# Side-chain changes in a nanobody modelled against Protein S100

The target is Protein S100 from Gouania willdenowi.

Target sequence: MCDPCQGISETTLAIGLLYKVFHQYAASDDDKEHLSKSEVKTLLTSEIPCLFKDQNDAADQIFSDLDQNGDQKLDFPEFMTLVASLGVIFHEIFHEIEENHNENNEH

Starting nanobody, numbered sequentially along the chain: QVQLQESGGGLVQAGGSLRLSCAASGNILSLFRMGWYRQAPGKEREFVAAIMIIGLARYADSVKGRFTISRDNAKNTVYLQMNSLKPEDTAVYYCASGWGKYWGQGTQVTVSS

In silico complex, binder last:
């Protein structure tokens, strides 16, 4: 008997991709469950260069804010806090893009 | 172009309270993280508090439990509620954004004994 067809929702897929990205960068050293400061900097500049490529101090300040317990490492919950902040920023960016596209189409 | 405008400084007796405000305008990246720094005469500028756009805050040890940073994203404004003020809190307080690239003009806070 076949299982019922189960589609993975876009939300579940997006969360799975975020999990994969976190562990890809955390795996660059011995501690696969945490991101170091250098791994966070690499993650931000490689994955989100449009926001972070020329922002030399951003990774350090973001790392300090997210590392609430001061252990010099970020776990996955702390990484997801960063993702939430990016979501808010990208929400504003997407609205600006959509407004410009609609205005051009009305031309 | 980013503009930051502080307000709310003044003279207050030790044990008193003040609320600083920083109205921000500019590109969306400047809103990701905003913070307060302070500089007393003859000292280097020091970190006081910062808040991410989602509301996660970080404080210097010297102000934890006395100061509260908050933000109103609809108004692009960041606040610093300063309670239980001490003479050692006397400084010019600066609002900052853009990872340290943009700074306000500062507002004087003076705490008398």
């Amino acid at each position: 008997m076949c299982d019922p067809c189960q589609g993975i929702s876009e939300t579940t897929l997006a969360i799975g991709l975020l999990y994969k990205v976190f562990h890809q960068y955390a795996a660059s050293d011995d501690d696969k469950e945490h991101l170091s400061k250098s791994e966070v900097k690499t993650l931000l500049t490689s994955e989100i260069p449009c926001l972070f490529k020329d922002q030399n101090d951003a990774a350090d300040q973001i790392f300090s804010d997210l590392d609430q317990n001061g252990d010099q490492k970020l776990d996955f919950p702390e990484f997801m806090t960063l993702v939430a902040s990016l979501g808010v920023i990208f929400h504003e960016i997407f609205h600006e893009i959509e407004e410009n596209h609609n205005e051009n189409n009305e031309h | 172009q980013v503009q930051l405008q502080e307000s709310g400084g003044g003279l207050v007796q030790a044990g008193g309270s003040l609320r600083l405000s920083c109205a921000a305008s500019g590109n969306i990246l400047s809103l990701f993280r905003m913070g307060w720094y302070r500089q007393a005469p003859g000292k280097e500028r020091e970190f006081v508090a910062a808040i991410m756009i989602i509301g996660l805050a970080r404080y210097a040890d010297s102000v934890k439990g006395r100061f509260t940073i908050s933000r109103d994203n609809a108004k692009n404004t960041v606040y610093l509620q300063m309670n239980s003020l001490k003479p050692e809190d006397t400084a010019v307080y600066y609002c900052a954004s853009g990872w340290g690239k943009y700074w306000g003009q500062g507002t004087q806070v003076t705490v008398s004994s």

No binding experiment supports what follows: the structures and outcomes alike are computed predictions.

1. The first design puts aspartate in place of the binder's Ile53 and lysine in place of Arg58, both in CDR2. Ile53 rests on the target's Ser85, Val88 and Ile89, while Arg58 touches Ser64 and forms a salt bridge with Asp65. The design ranks far worse than the starting nanobody, which remains the incumbent. No reliable pose emerges. A charge on that largely nonpolar patch is probably costly, though the lysine may contribute.

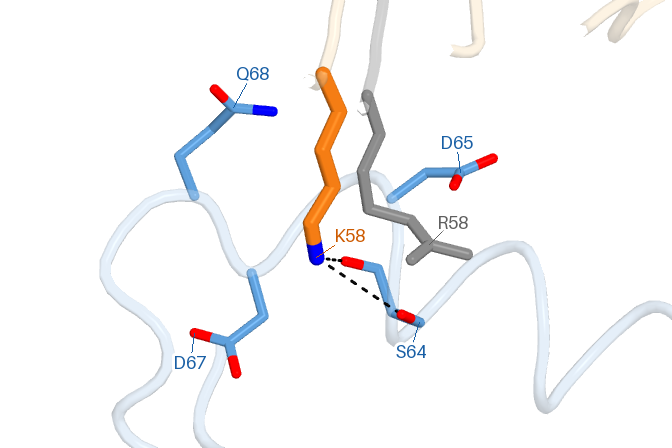
Lysine in place of Arg58, near target Ser64, Asp65, Asp67 and Gln68; in close-ups the old side chain is gray, the new one orange and the target's residues blue. In every panel, a dashed line is a polar contact in that particular model; the text goes by what most predictions agree on, which may be fewer bonds.

2. The binder receives valine in place of Ile28 in CDR1, with glycine in place of Ala50 and serine in place of Ala57 in CDR2. On the target, Ile28 meets Glu92, Ala50 grazes Asp65, and the backbone of Ala57 hydrogen-bonds to Gln68. Predicted affinity decreases sharply. The binder cannot be placed with confidence, and the old contacts do not explain why such modest changes cost so much.

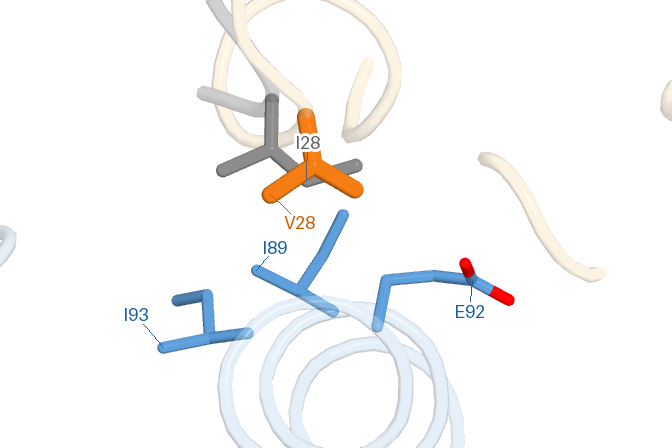
Valine in place of Ile28, with target Ile89, Glu92 and Ile93.

3. This design has isoleucine in place of the binder's Phe32 and valine in place of Ile54. Phe32, in CDR1, lies against the target's Ile62, Ser85, Leu86 and Ile89, and Ile54 against Ala84 and Ser85. The modelled interface deteriorates severely, leaving no dependable pose. Shrinking two hydrophobic side chains together may remove too much packing in this setting.

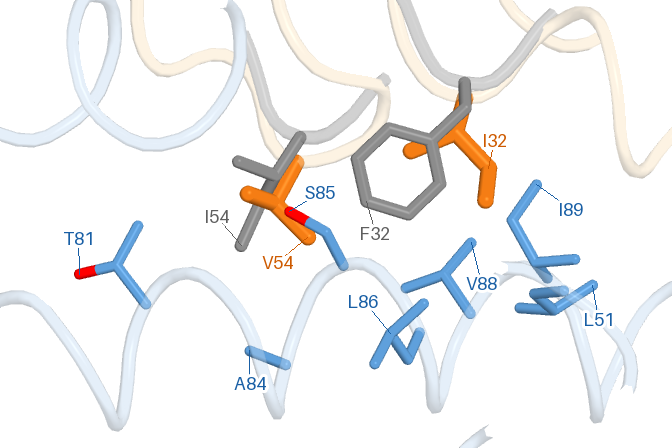
Isoleucine in place of Phe32 and valine in place of Ile54, with target Ala84, Ser85, Leu86 and Ile89.

4. Valine in place of Ile54 is now paired with histidine in place of the binder's Trp99. This CDR3 tryptophan covers the target's Gln55, Asp57, Ala58, Gln61 and Ile62, with a backbone hydrogen bond to Gln61. The design ranks about level, and the incumbent stands. Val54 keeps the isoleucine's contacts, while in a shifted pose His99 hydrogen-bonds to the target's Asp65 and Ser64 backbone. Binder Leu29 gains Phe52, Ala58 and Ile62, perhaps offsetting the lost tryptophan and Phe32's departure from Leu86 and Ile89.

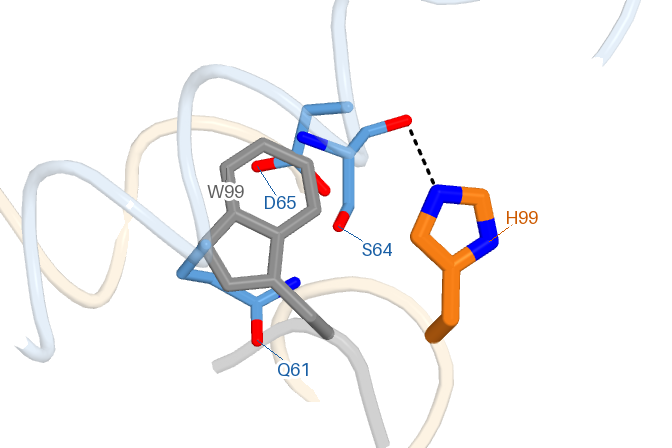
Histidine in place of Trp99, with target Gln61, Ser64 and Asp65 and the old binder laid onto the new pose.

5. Next come tyrosine in place of the binder's Phe32, which sits by the target's Ile62, Leu86 and Ile89, and serine in place of Arg58, the partner of Asp65. The pair is predicted to diminish binding greatly, and no credible pose results. Either a hydroxyl in a hydrophobic site or the missing salt bridge could be responsible.

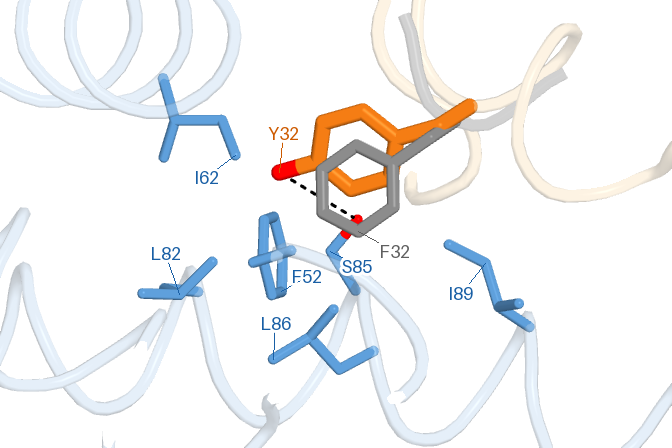
Tyrosine in place of Phe32, with target Phe52, Ile62, Leu86 and Ile89.

6. The binder takes tryptophan in place of Phe32 and alanine in place of Ile53, both of which touch the target's Ser85 and Ile89. By the score this design is far inferior, and its pose is unresolved. The larger ring may crowd the site while alanine leaves target Val88 uncovered, but the effects cannot be separated.

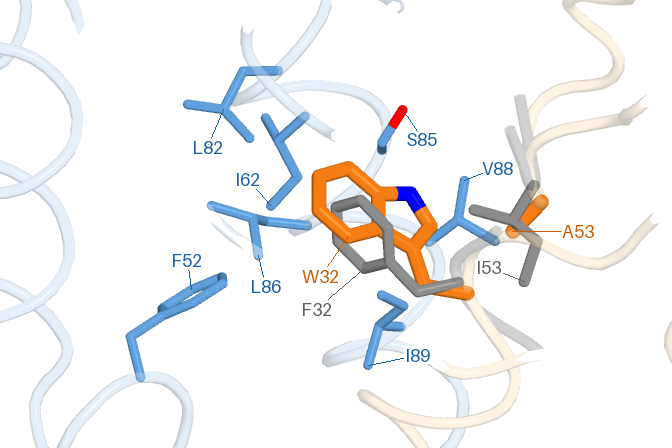
Tryptophan in place of Phe32 and alanine in place of Ile53, with target Ile62, Ser85, Val88 and Ile89.

7. In CDR2, glutamine stands in place of Met52, which lies on the target's Asp65 and Leu66, and histidine in place of Arg58, which pairs with Asp65. The design ranks worse. Gln52 hydrogen-bonds to the target's Asp65 and Ser85, but His58 finds no stable partner, and a shift in pose takes binder Phe32 off Leu86 and Ile89. The new hydrogen bonds apparently fail to repay the lost salt bridge and packing.

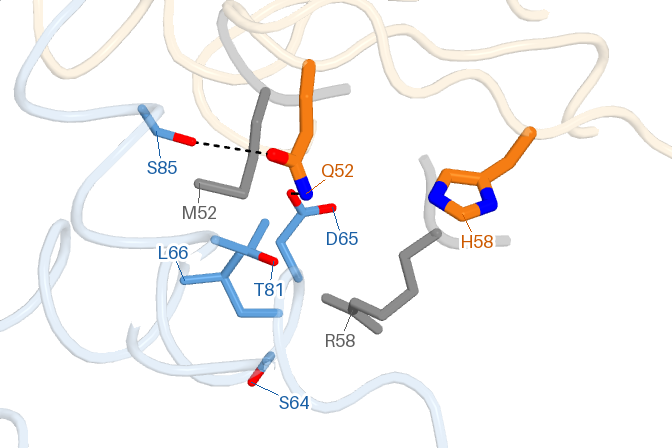
Glutamine in place of Met52 and histidine in place of Arg58, with target Ser64, Asp65, Leu66 and Ser85.

8. This design combines isoleucine in place of Phe32, histidine in place of Trp99 and tyrosine in place of Lys101. The binder's two old rings both touch the target's Ile62, whereas Lys101, in CDR3, only brushes Gln55. The modelled interface improves, and this design becomes the incumbent. The pose moves: Ile32 holds the target's Ile62, Ser85 and Ile89, His99 hydrogen-bonds to the Ser64 backbone, and Tyr101 lies on Gln61. Binder Asn27 and Leu29 reach Gln55, and Leu29 also gains Phe52, though Arg33 loses its bonds to Gln61 and Asp65. Since Ile32 fared badly in design 3, its value probably depends on the accompanying changes.

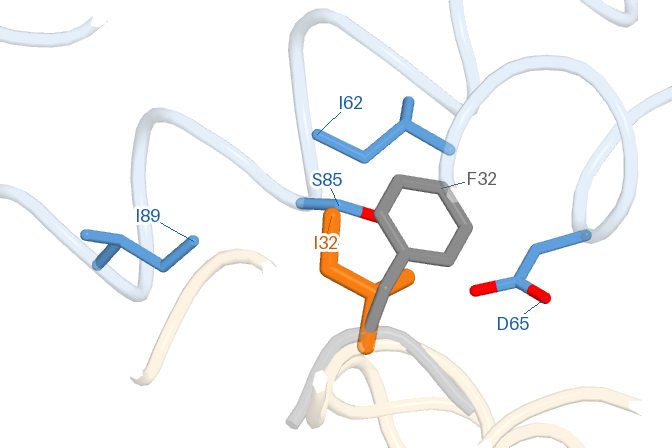
Isoleucine in place of Phe32, with target Ile62, Asp65, Ser85 and Ile89 and the old binder laid onto the new pose.

9. The CDR3 changes here are asparagine in place of Tyr101, which rests on the target's Gln61, and phenylalanine in place of Tyr102, which scarcely reaches it. Predicted affinity is essentially unchanged, so the incumbent stays. Both new residues make the old contacts, suggesting that position 101 need not be aromatic.

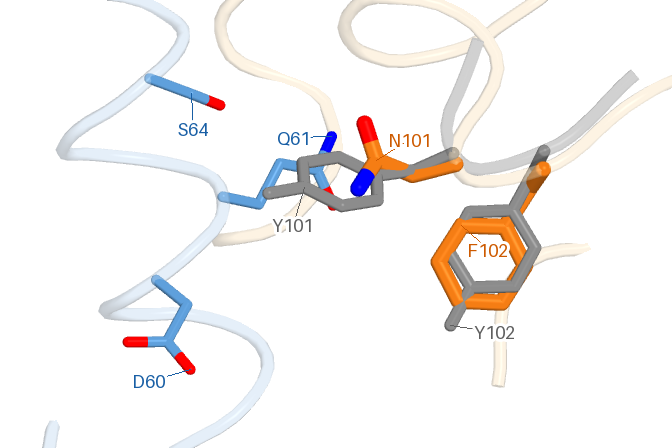
Asparagine in place of Tyr101 and phenylalanine in place of Tyr102, with target Asp60, Gln61 and Ser64.

10. The binder gets isoleucine in place of Ser30, arginine in place of Gly98 and tryptophan in place of Tyr102. Ser30 hydrogen-bonds to the target's Gln61 through side chain and backbone; the other two skim Gln61, and Gly98 also Asp65. The design ranks far worse and yields no trustworthy pose. Three larger side chains may overcrowd the surface around Gln61.

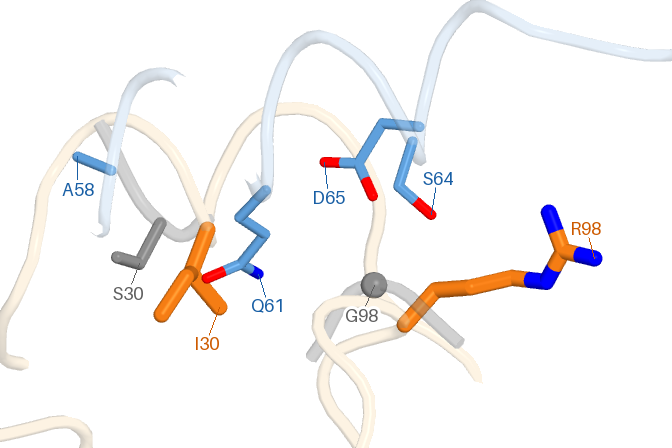
Arginine in place of Gly98 and isoleucine in place of Ser30, with target Ala58, Gln61, Ser64 and Asp65 and the variant laid onto the earlier pose.

11. Leucine in place of the binder's Ser30, the partner of target Gln61, accompanies valine in place of Ile54, which touches Ala84 and Ser85. Predicted affinity increases, and both changes pass into the incumbent. Leu30 keeps the backbone hydrogen bond and packs against the target's Ala58 and Gln61, while binder Tyr101 gains a hydrogen bond to Ser64. Val54 merely preserves existing contacts, so the leucine's packing is the likelier cause, although it is not tested alone.

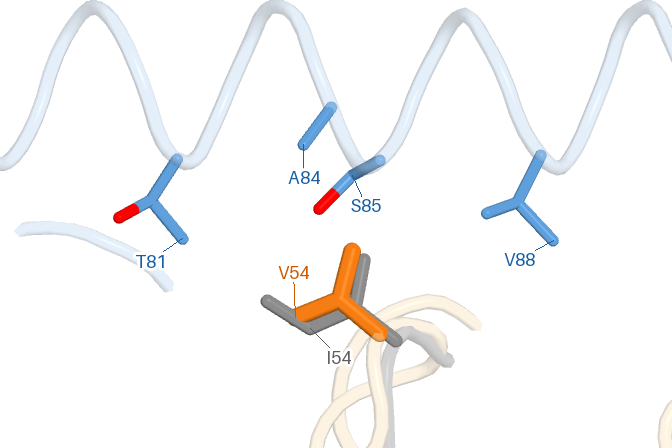
Valine in place of Ile54, with target Thr81, Ala84, Ser85 and Val88.

12. Three original binder residues return: phenylalanine in place of Ile32, tryptophan in place of His99 and lysine in place of Tyr101. Ile32 occupies the target's Ile62 and Ile89 patch, and the other two hydrogen-bond to Ser64. The modelled interface deteriorates greatly. Phe32 regains target Leu86 and Trp99 spreads over Gln55, Ala58, Gln61 and Ile62, but Lys101 has no lasting contact. The pose shifts, parting binder Asn27 from Gln55 and Leu29 from Phe52, so the large rings may displace CDR1 from a better seat.

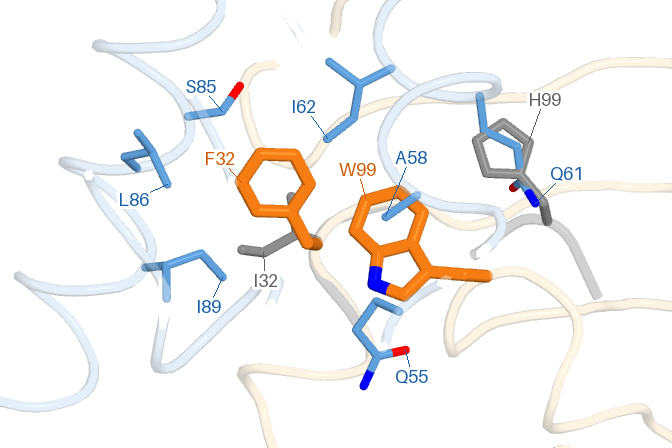
Phenylalanine in place of Ile32 and tryptophan in place of His99, with target Gln55, Gln61, Ile62 and Leu86 and the old binder laid onto the new pose.

13. CDR3 receives glutamine in place of Ser97, which hydrogen-bonds to the target's Gln61, and histidine in place of Gly98, which grazes Gln61 and Asp65. The design is inferior by the score. Gln97 retains the bond and His98 leans on Asp65, but binder Leu30 and Tyr101 lose their hydrogen bonds to Gln61 and Ser64. The extra bulk may disturb the fit along this helix.

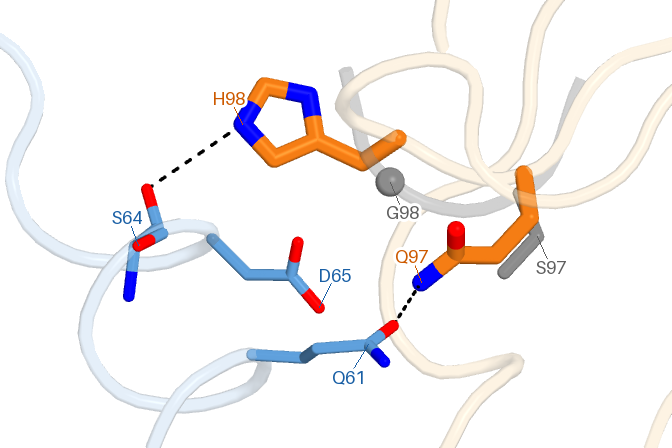
Histidine in place of Gly98 and glutamine in place of Ser97, with target Gln61, Ser64 and Asp65.

14. CDR1 takes methionine in place of Leu29 and phenylalanine in place of Leu30. Leu29 touches the target's Leu51, Phe52, Gln55, Ala58 and Ile62, and Leu30 touches Ala58 and Gln61. Predicted affinity decreases steeply. Met29 keeps Leu51 and Phe52 and gains Ile89 but gives up the rest. Phe30 adds target Asp57 yet loses the backbone bond to Gln61, and binder Asn27 loses its bond to Gln55. Side-chain shape evidently matters here as well as hydrophobicity.

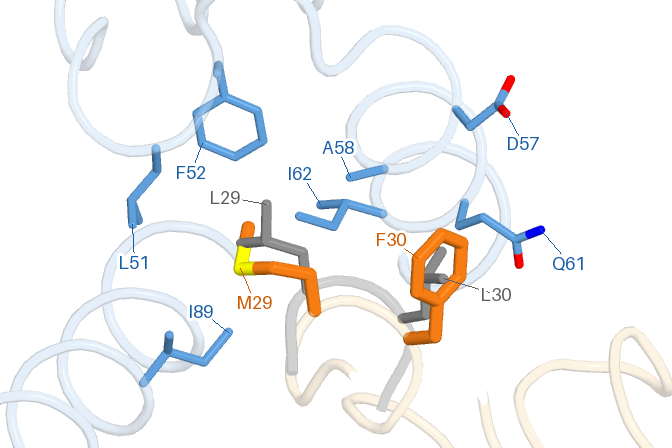
Methionine in place of Leu29 and phenylalanine in place of Leu30, with target Leu51, Phe52, Ala58 and Gln61.

15. The binder has serine in place of Leu30, alanine in place of Arg33 and tryptophan in place of His99. The old residues contact the target's Ala58 and Gln61, Asp65, and Ser64, respectively. These changes are predicted to diminish binding severely, and no convincing pose is found. Weakening several supports on one helix at once is a plausible cause.

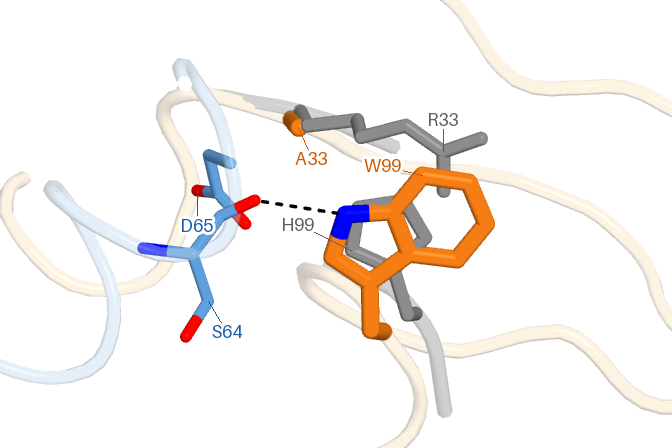
Tryptophan in place of His99 and alanine in place of Arg33, with target Ser64 and Asp65.

16. Tyrosine goes in place of the binder's Ile32, which contacts the target's Ile62, Ser85 and Ile89, and asparagine in place of Gly98, beside Gln61 and Asp65. The design ranks far worse, with no settled pose. As in design 5, tyrosine may suit the nonpolar site poorly, but again a second change shares suspicion.

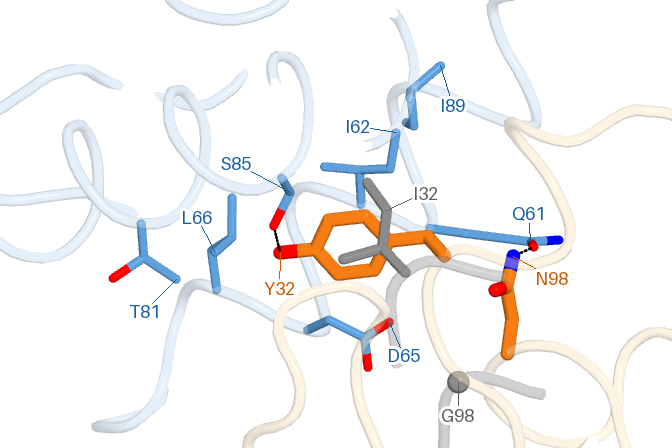
Tyrosine in place of Ile32 and asparagine in place of Gly98, with target Gln61, Ile62, Asp65 and Ile89.

17. Arginine in place of the binder's Ile28, now resting on the target's Ile89, comes with serine in place of Gly98, which barely reaches Gln61 and Asp65. The pair is predicted to boost binding and is carried into the incumbent. Arg28 still packs against Ile89 and adds a salt bridge to target Glu96, while Ser98 hydrogen-bonds to Asp65. These contacts with acidic residues plausibly outweigh the hydrogen bonds lost by binder Leu30 and Tyr101, though neither change is isolated.

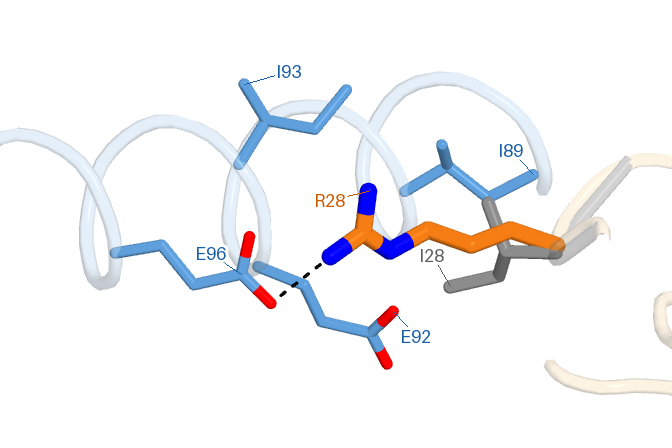
Arginine in place of Ile28, with target Ile89, Glu92, Ile93 and Glu96.

18. The binder receives glutamine in place of Arg58, histidine in place of Ser98 and leucine in place of His99. Arg58 now only brushes the target's Gln68, Ser98 hydrogen-bonds to Asp65, and His99 to the Ser64 backbone. The result is far inferior by the score. Gln58 stays marginal, and His98 bonds to Asp65 and the Gln61 backbone, but Leu99 can only pack against Ser64. The lost hydrogen bond at 99 or the bulk at 98 may explain the decline.

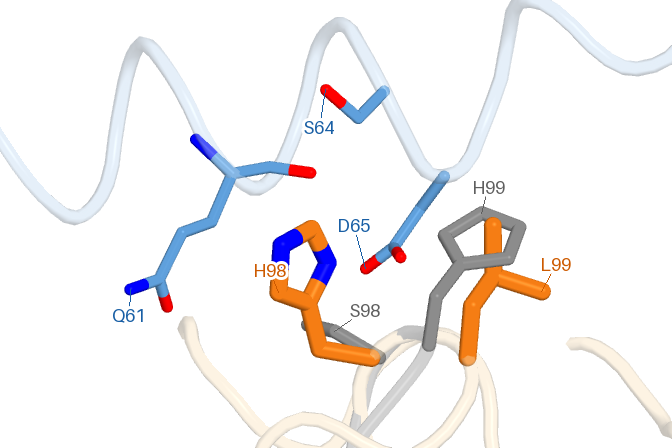
Histidine in place of Ser98 and leucine in place of His99, with target Gln61, Ser64 and Asp65.

Design 17 is the best overall, ranking far above the start with a confidently modelled interface. It carries Arg28, Leu30, Ile32, Val54, Ser98, His99 and Tyr101.

Final sequence: QVQLQESGGGLVQAGGSLRLSCAASGNRLLLIRMGWYRQAPGKEREFVAAIMIVGLARYADSVKGRFTISRDNAKNTVYLQMNSLKPEDTAVYYCASSHGYYWGQGTQVTVSS

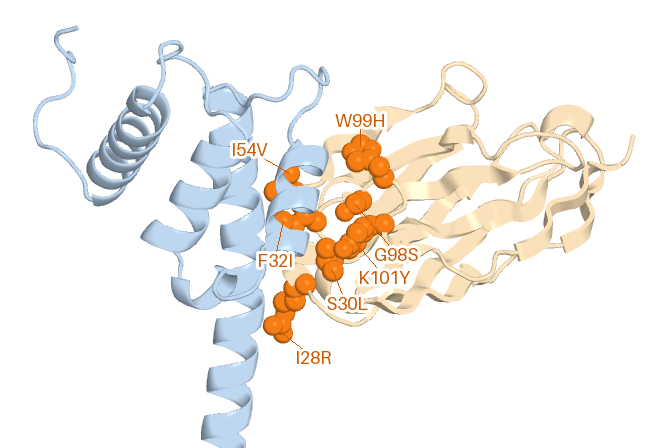
The final complex, with the target pale blue, the binder pale orange and the side chains that differ from the start as orange spheres.

The predictions favor a binder that covers the target's hydrophobic helical surface with aliphatic side chains. Binder Leu29 lies against Leu51, Phe52 and Ile62, Leu30 against Ala58 and Gln61, and Ile32 between Ile62 and Ile89, while Ile53 and Val54 cover Ala84, Ser85 and Val88. Around this core they favor matched polar groups: binder Asn27 for Gln55, Arg28 for Glu96, a small hydrogen-bond donor at 98 for Asp65, and His99 for the Ser64 backbone. Binder position 101 accepts tyrosine or asparagine against Gln61.

The predictions disfavor designs with tyrosine or tryptophan at binder position 32, aspartate or alanine at 53, residues larger than serine at 98, or the Met29 and Phe30 pair, as well as a return to Trp99 once the pose has moved. Because every design combines changes, these preferences are best supported as combinations.